The target was the bacterial protein uL5, a component of the large ribosomal subunit. Its site spanned a sheet surface including V34, N36, V152 and T154, a neighboring stretch from K70 to F76, and a charged loop carrying K120, D122 and R124.

Target sequence: MSLMSTYYQKVAPKLMEEFGVKNALALPRIEKVVINVGAAEALSSKDVLEKIKEQIAIITGQRPRITEAKKSISTFKLKEGDPIGVMVTLRGKMAWDFIEKFAKIIAPRIRDFRGLPDEKFDVRGNYSFGMTEQILFPQIDYAKVDKIRGLVFTIVIKNGDPEKSKKLLELLGLPFKK

The starting design was a 63-residue minibinder with four helices: DEEYYEFEITEEQMEEYKELLKKMYAGDDDLQERVDEMTKEQVPELMKIFFGGMFEKLKKQNR

The two are predicted to dock like this:
Amino acid sequence: MSLMSTYYQKVAPKLMEEFGVKNALALPRIEKVVINVGAAEALSSKDVLEKIKEQIAIITGQRPRITEAKKSISTFKLKEGDPIGVMVTLRGKMAWDFIEKFAKIIAPRIRDFRGLPDEKFDVRGNYSFGMTEQILFPQIDYAKVDKIRGLVFTIVIKNGDPEKSKKLLELLGLPFKK
Amino acid sequence: DEEYYEFEITEEQMEEYKELLKKMYAGDDDLQERVDEMTKEQVPELMKIFFGGMFEKLKKQNR
Repeated sequence: MSLMSTYYQKVAPKLMEEFGVKNALALPRIEKVVINVGAAEALSSKDVLEKIKEQIAIITGQRPRITEAKKSISTFKLKEGDPIGVMVTLRGKMAWDFIEKFAKIIAPRIRDFRGLPDEKFDVRGNYSFGMTEQILFPQIDYAKVDKIRGLVFTIVIKNGDPEKSKKLLELLGLPFKK
Repeated sequence: DEEYYEFEITEEQMEEYKELLKKMYAGDDDLQERVDEMTKEQVPELMKIFFGGMFEKLKKQNR
């Protein structure tokens, strides 16, 4: 059963019962997953930028876009127009597939993993998690990796708050610490 | 995995880091709002993931 089908068939009814929600449209649900990678070192080589984009495309199945500095930032020696990051927004099936892959495949491979931190929810119930190694994703060919890079994903949840969103993600199989 | 040091960042550094993080999240209002809510503990953690060595050099200069 897909994770999306699991939500509609099993998770949503449990959320309605636990939180007293009568209208399924008012339940917390996954809106999108946003994935970001820092690309400031690409200032020295455009080849690095394309490698980052390719790796994110392989991991997610979707081609990312570049984000840029809008003005000079002297502390980081960044100039207007310099690439600073790579960003992709996953919706629908792509978002569900990423969450499932993370929960079932990636999280168990994290070194010294003791569960996801439960204090990373914002006031609207969105959840972010930072990873220091993209090679944890099995689609990445380790032999072709030029550098180990971190990434951050953010699960944006509609109708969420920290309590409801944590319960949603737990029921979807995300391994929070306890 | 490195232990986090207590970060002694100035208000000017905090605003500059948040501005950079907002540029990382350009085009996404949800993530922009998240940056506005970040604390002095959360911002350096994210900066380390995104900017690694560049961020570490700045920490040494502030000592």

None of these binders was made or assayed, so all structures and outcomes were computed rather than measured. Each new design was built from, and compared with, the best one so far, called the working design.

The first design combined E16G and G27A, and ranked far lower. Binder E16 had hydrogen-bonded to target T75 from helix 1, while G27 lay in a loop, just brushing target R65. The variant could not be placed reliably on the target. Glycine may have loosened the helix, or alanine strained the loop, but the two effects could not be separated.

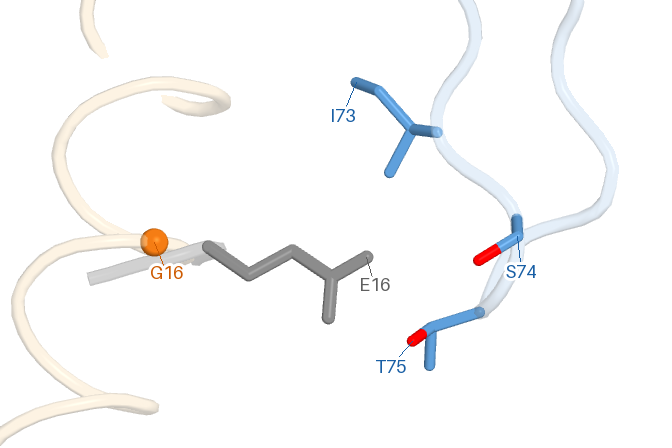
E16G near target I73, S74 and T75, with the variant laid onto the earlier pose; in close-ups the old side chain is gray, the new one orange and target residues blue. Here and below, any dashes link polar atoms that lie close in one sampled model; only those that persist from model to model count as bonds in the text.

Y17S together with R34M was predicted to be helpful. In helix 1, serine gave up most of the tyrosine's contact with target F76. In helix 2, R34 had formed a salt bridge to target D122 and hydrogen bonds to S128 and the backbone of K120 and N126; methionine instead lay against D122 and T154. Partly burying a charge is costly, so a nonpolar side chain may have suited this spot, though neither change was tried alone. Both entered the working design.

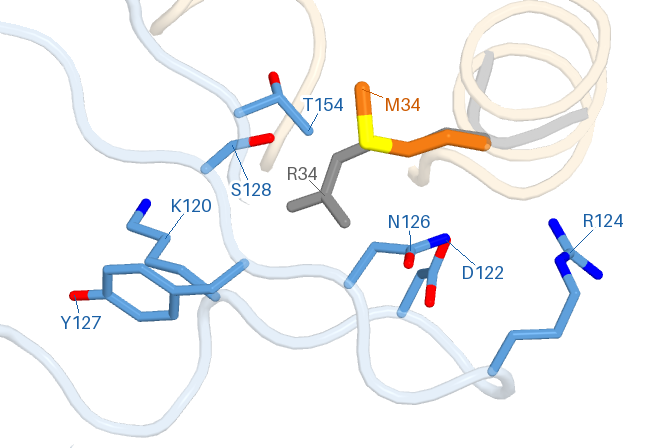
R34M among target K120, D122, R124, N126, S128 and T154.

With M24Q and M54L, the modelled interaction got weaker. Binder M24, at the end of helix 1, had rested on target I84 and G85. Glutamine kept the backbone hydrogen bond to N36 but traded that packing for hydrogen bonds to T67 and the V37 backbone. In helix 4, L54 still met target F76 and also reached A40. The lost nonpolar contact at 24 seemed the likelier cause, and neither change was kept.

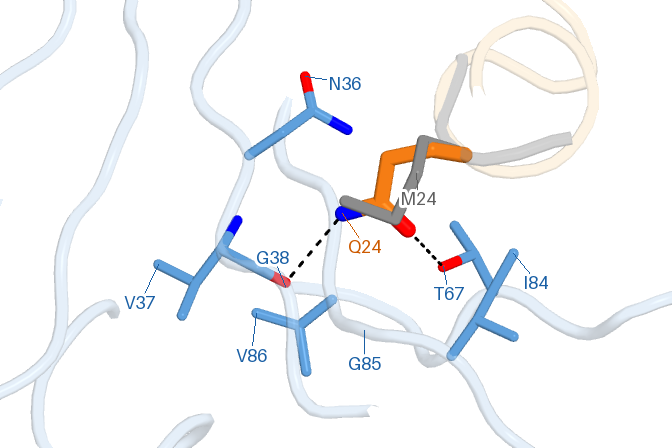
M24Q beside target N36, V37, T67, I84 and G85.

A design carrying Q42H and F51V was much less likely to bind, by the model. Binder Q42 in helix 3 had only grazed target E119, whereas F51, in the following loop, sat against A40 and I84. No dependable arrangement of the new complex emerged. Valine was plausibly too short to fill the ring's space, although histidine could have contributed. The pair was dropped.

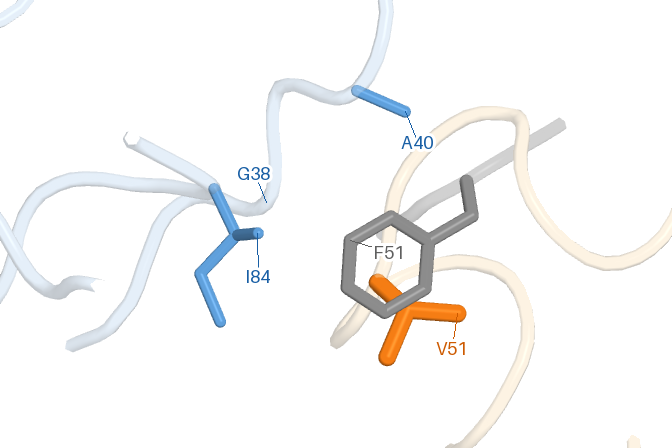
F51V near target G38, A40 and I84.

L58A, in helix 4, was predicted to be harmless. Leucine had touched target T75 and F76; alanine retained F76, and binder F55 now met that ring too, perhaps compensating. With no gain, the working design kept L58.

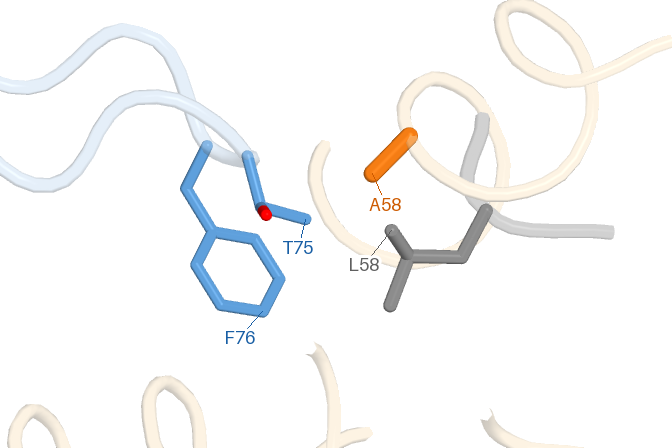
L58A next to target T75 and F76.

Pairing K23P with I49V was expected to reduce affinity. In helix 3, V49 reached the same target residues as isoleucine: G130, G150 and V152. P23 touched target K70 and I84, but nearby contacts shifted, and binder A26 lost its backbone hydrogen bond to R65. Proline lacks a backbone NH and may have distorted the end of helix 1, though the smaller valine could also have mattered. Both were discarded.

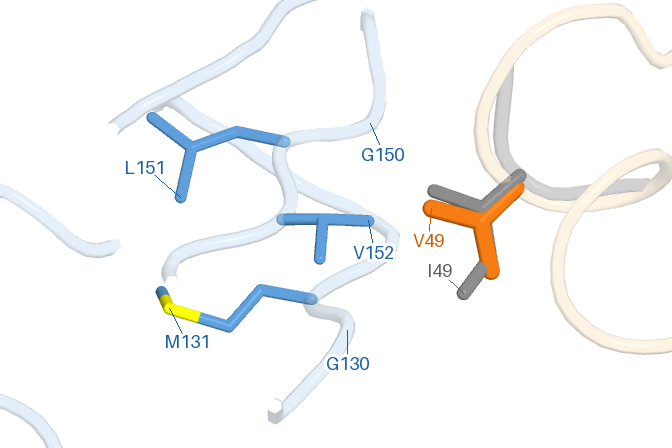
I49V against target G130, G150 and V152.

K23M alone ranked higher. The binder's lysine had lain against target K70, putting positive charges side by side. Methionine kept that contact and extended to A69, K71 and I73, although binder F51 lost touch with I84. Proline had also removed the charge, so the benefit probably depended on a long, neutral side chain compatible with a helix as well. M23 joined the working design.

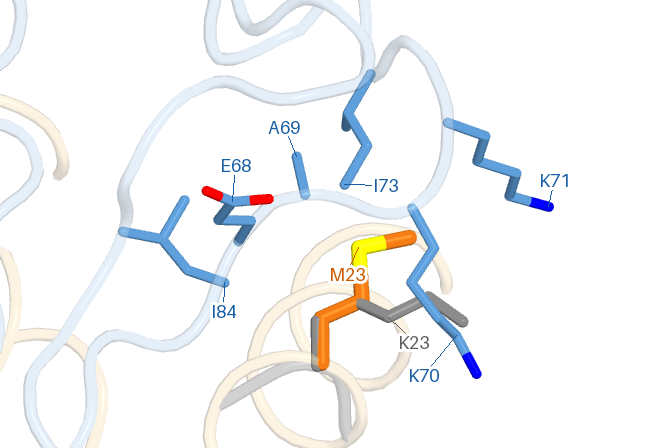
K23M alongside target A69, K70, K71 and I73.

A26G, in the loop after helix 1, left the modelled interaction about as strong as before. The backbone hydrogen bond to target R65 gave way to glancing contacts with R65, T67 and M87, while binder M24 gained packing against N36, V37 and G38. These shifts may have offset each other, and alanine stayed.

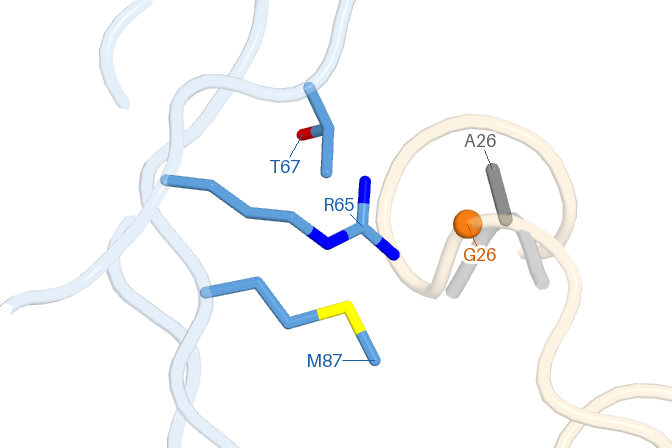
A26G near target R65, T67 and M87.

Two changes in helix 3, M47T and F50Y, were together predicted to be harmful. Binder M47 had reached target F76, but threonine made no lasting contact. Y50 met N36, V37, G38 and V152 just as phenylalanine had. Losing the F76 contact, or placing a hydroxyl in a packed spot, could each explain the decline. Neither change was carried forward.

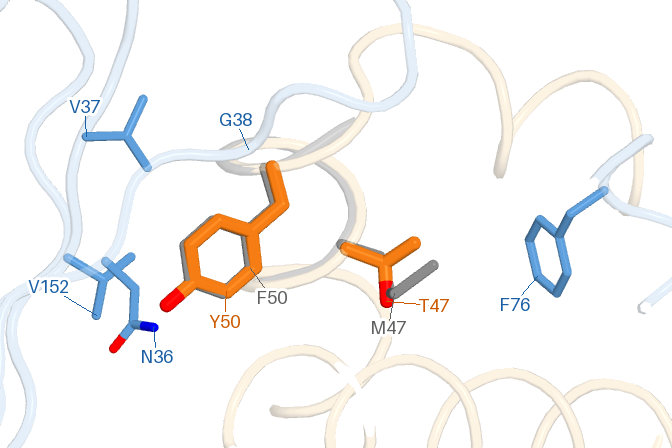
F50Y and M47T with target N36, V37, G38, F76 and V152.

D30S and E33R, both in helix 2, left the ranking essentially unchanged. Serine kept contact with target V156 and lost the salt bridge to K32, but also ended the closeness to the like-charged E31. R33 still lay against target R124, now with a like charge in place of a salt bridge. These charge pairs apparently contributed little overall, and the working design stood.

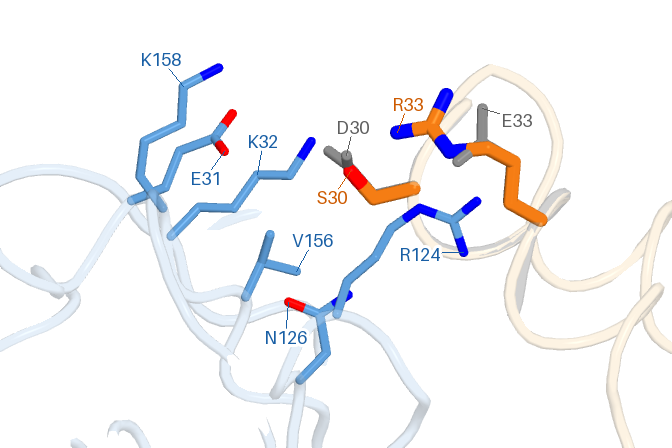
D30S and E33R near target E31, K32, R124 and V156.

For E45I, in helix 3, the predicted effect was neutral. Glutamate's salt bridge to target K120 became a faint touch from isoleucine, while binder F51 regained I84 and L58 lost T75. Water competes well for surface salt bridges, which may explain why this one was dispensable. The change was not adopted.

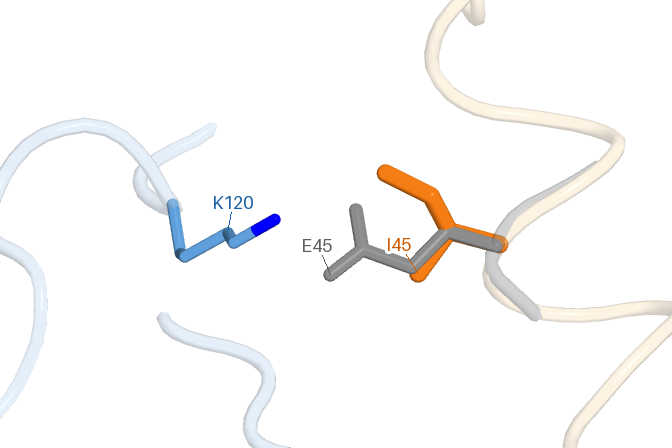
E45I beside target K120.

G52P was expected to enhance affinity. Neither residue, at the start of binder helix 4, made sustained contact with the target. Elsewhere, binder E19 gained target I73, while L20 lost I73, M23 lost K71 and L58 lost T75, so the contacts did not explain the gain. Proline often suits the first turn of a helix and may have stiffened the binder just after F51. It became part of the working design.

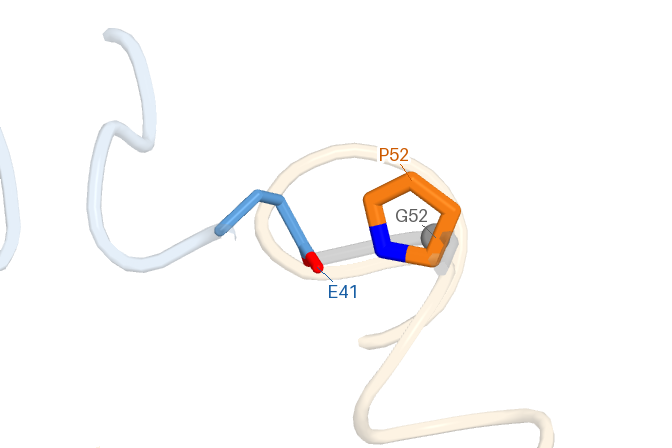
G52P with target E41.

Combining E33A with F50L was predicted to be harmless. Alanine gave up the salt bridge to target R124, again suggesting that this pairing mattered little. L50 held on to N36, V37 and V152 but lost G38, while binder M24 gained N36 and V37, and M54 gained A40. The neighbors may have made up for the missing ring. The working design was unchanged.

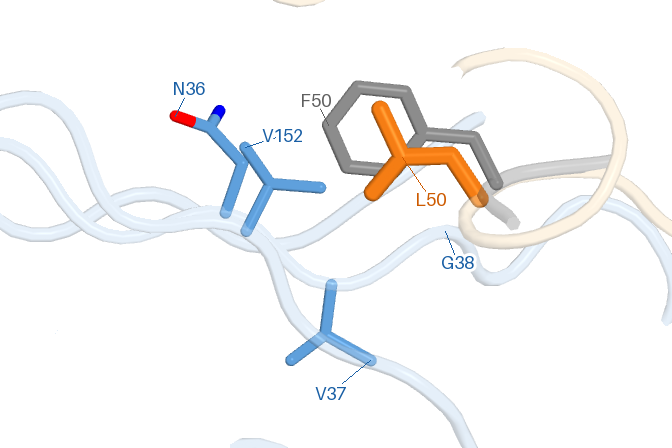
F50L, from the design with E33A, against target N36, V37, G38 and V152.

Y25F with F50L was about as likely to bind as the working design, by the model. At the end of helix 1, phenylalanine met target N36 as tyrosine had, suggesting that the hydroxyl was unnecessary. L50 again lost only G38, so a nonpolar side chain without a ring seemed sufficient there. Neither change was retained.

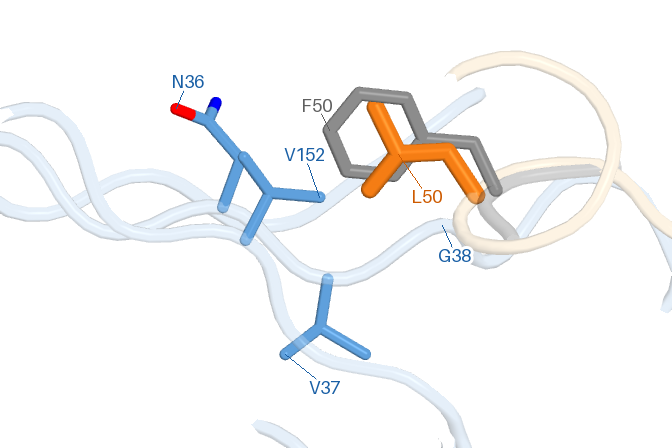
F50L, from the design with Y25F, against target N36, V37, G38 and V152.

M54I ranked level with the working design. Binder M54 had touched target F76 and L78, whereas isoleucine reached only F76. The L78 contact therefore appeared to add little, and methionine remained.

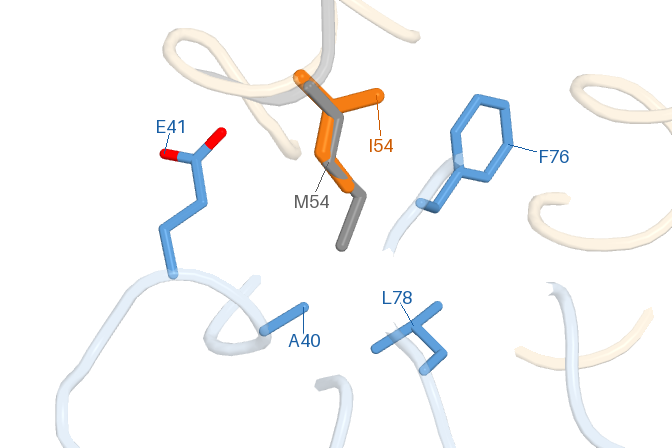
M54I near target A40, F76 and L78.

The best design overall carried Y17S, K23M, R34M and G52P. It ranked far higher than the start, and its interface was predicted with confidence.

Final sequence: DEEYYEFEITEEQMEESKELLKMMYAGDDDLQEMVDEMTKEQVPELMKIFFPGMFEKLKKQNR

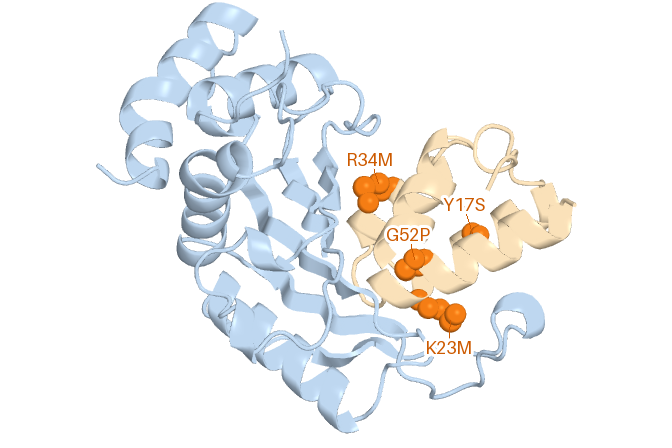
The whole final complex, with the target pale blue, the binder pale orange and side chains that differ from the start as orange spheres.

The predictions favored a largely nonpolar interface. Binder L20, M47, M54 and L58 gathered around target F76, M24 and F51 covered I84, and L31, L46, I49 and F50 lay along the sheet. L20, L31 and L46 were never varied, so their importance rested on contacts alone. The clearest single-change gains came from methionine at binder position 23, beside target K70 and I73, and proline at 52, where helix 4 began. Methionine at 34 was favored in company with serine at 17. Position 50 accepted phenylalanine or leucine, 54 methionine or isoleucine, and 58 even alanine, while the salt bridges from 30, 33 and 45 appeared optional.

The predictions argued for caution with glycine at 16, proline at 23, polar replacements at 24 and 47, a hydroxyl at 50 and a small side chain at 51. Each of those came paired with another change, so the individual blame remained an inference. Overall, the modelled target favored well-filled nonpolar contacts on an undisturbed helical framework over additional polar bonds.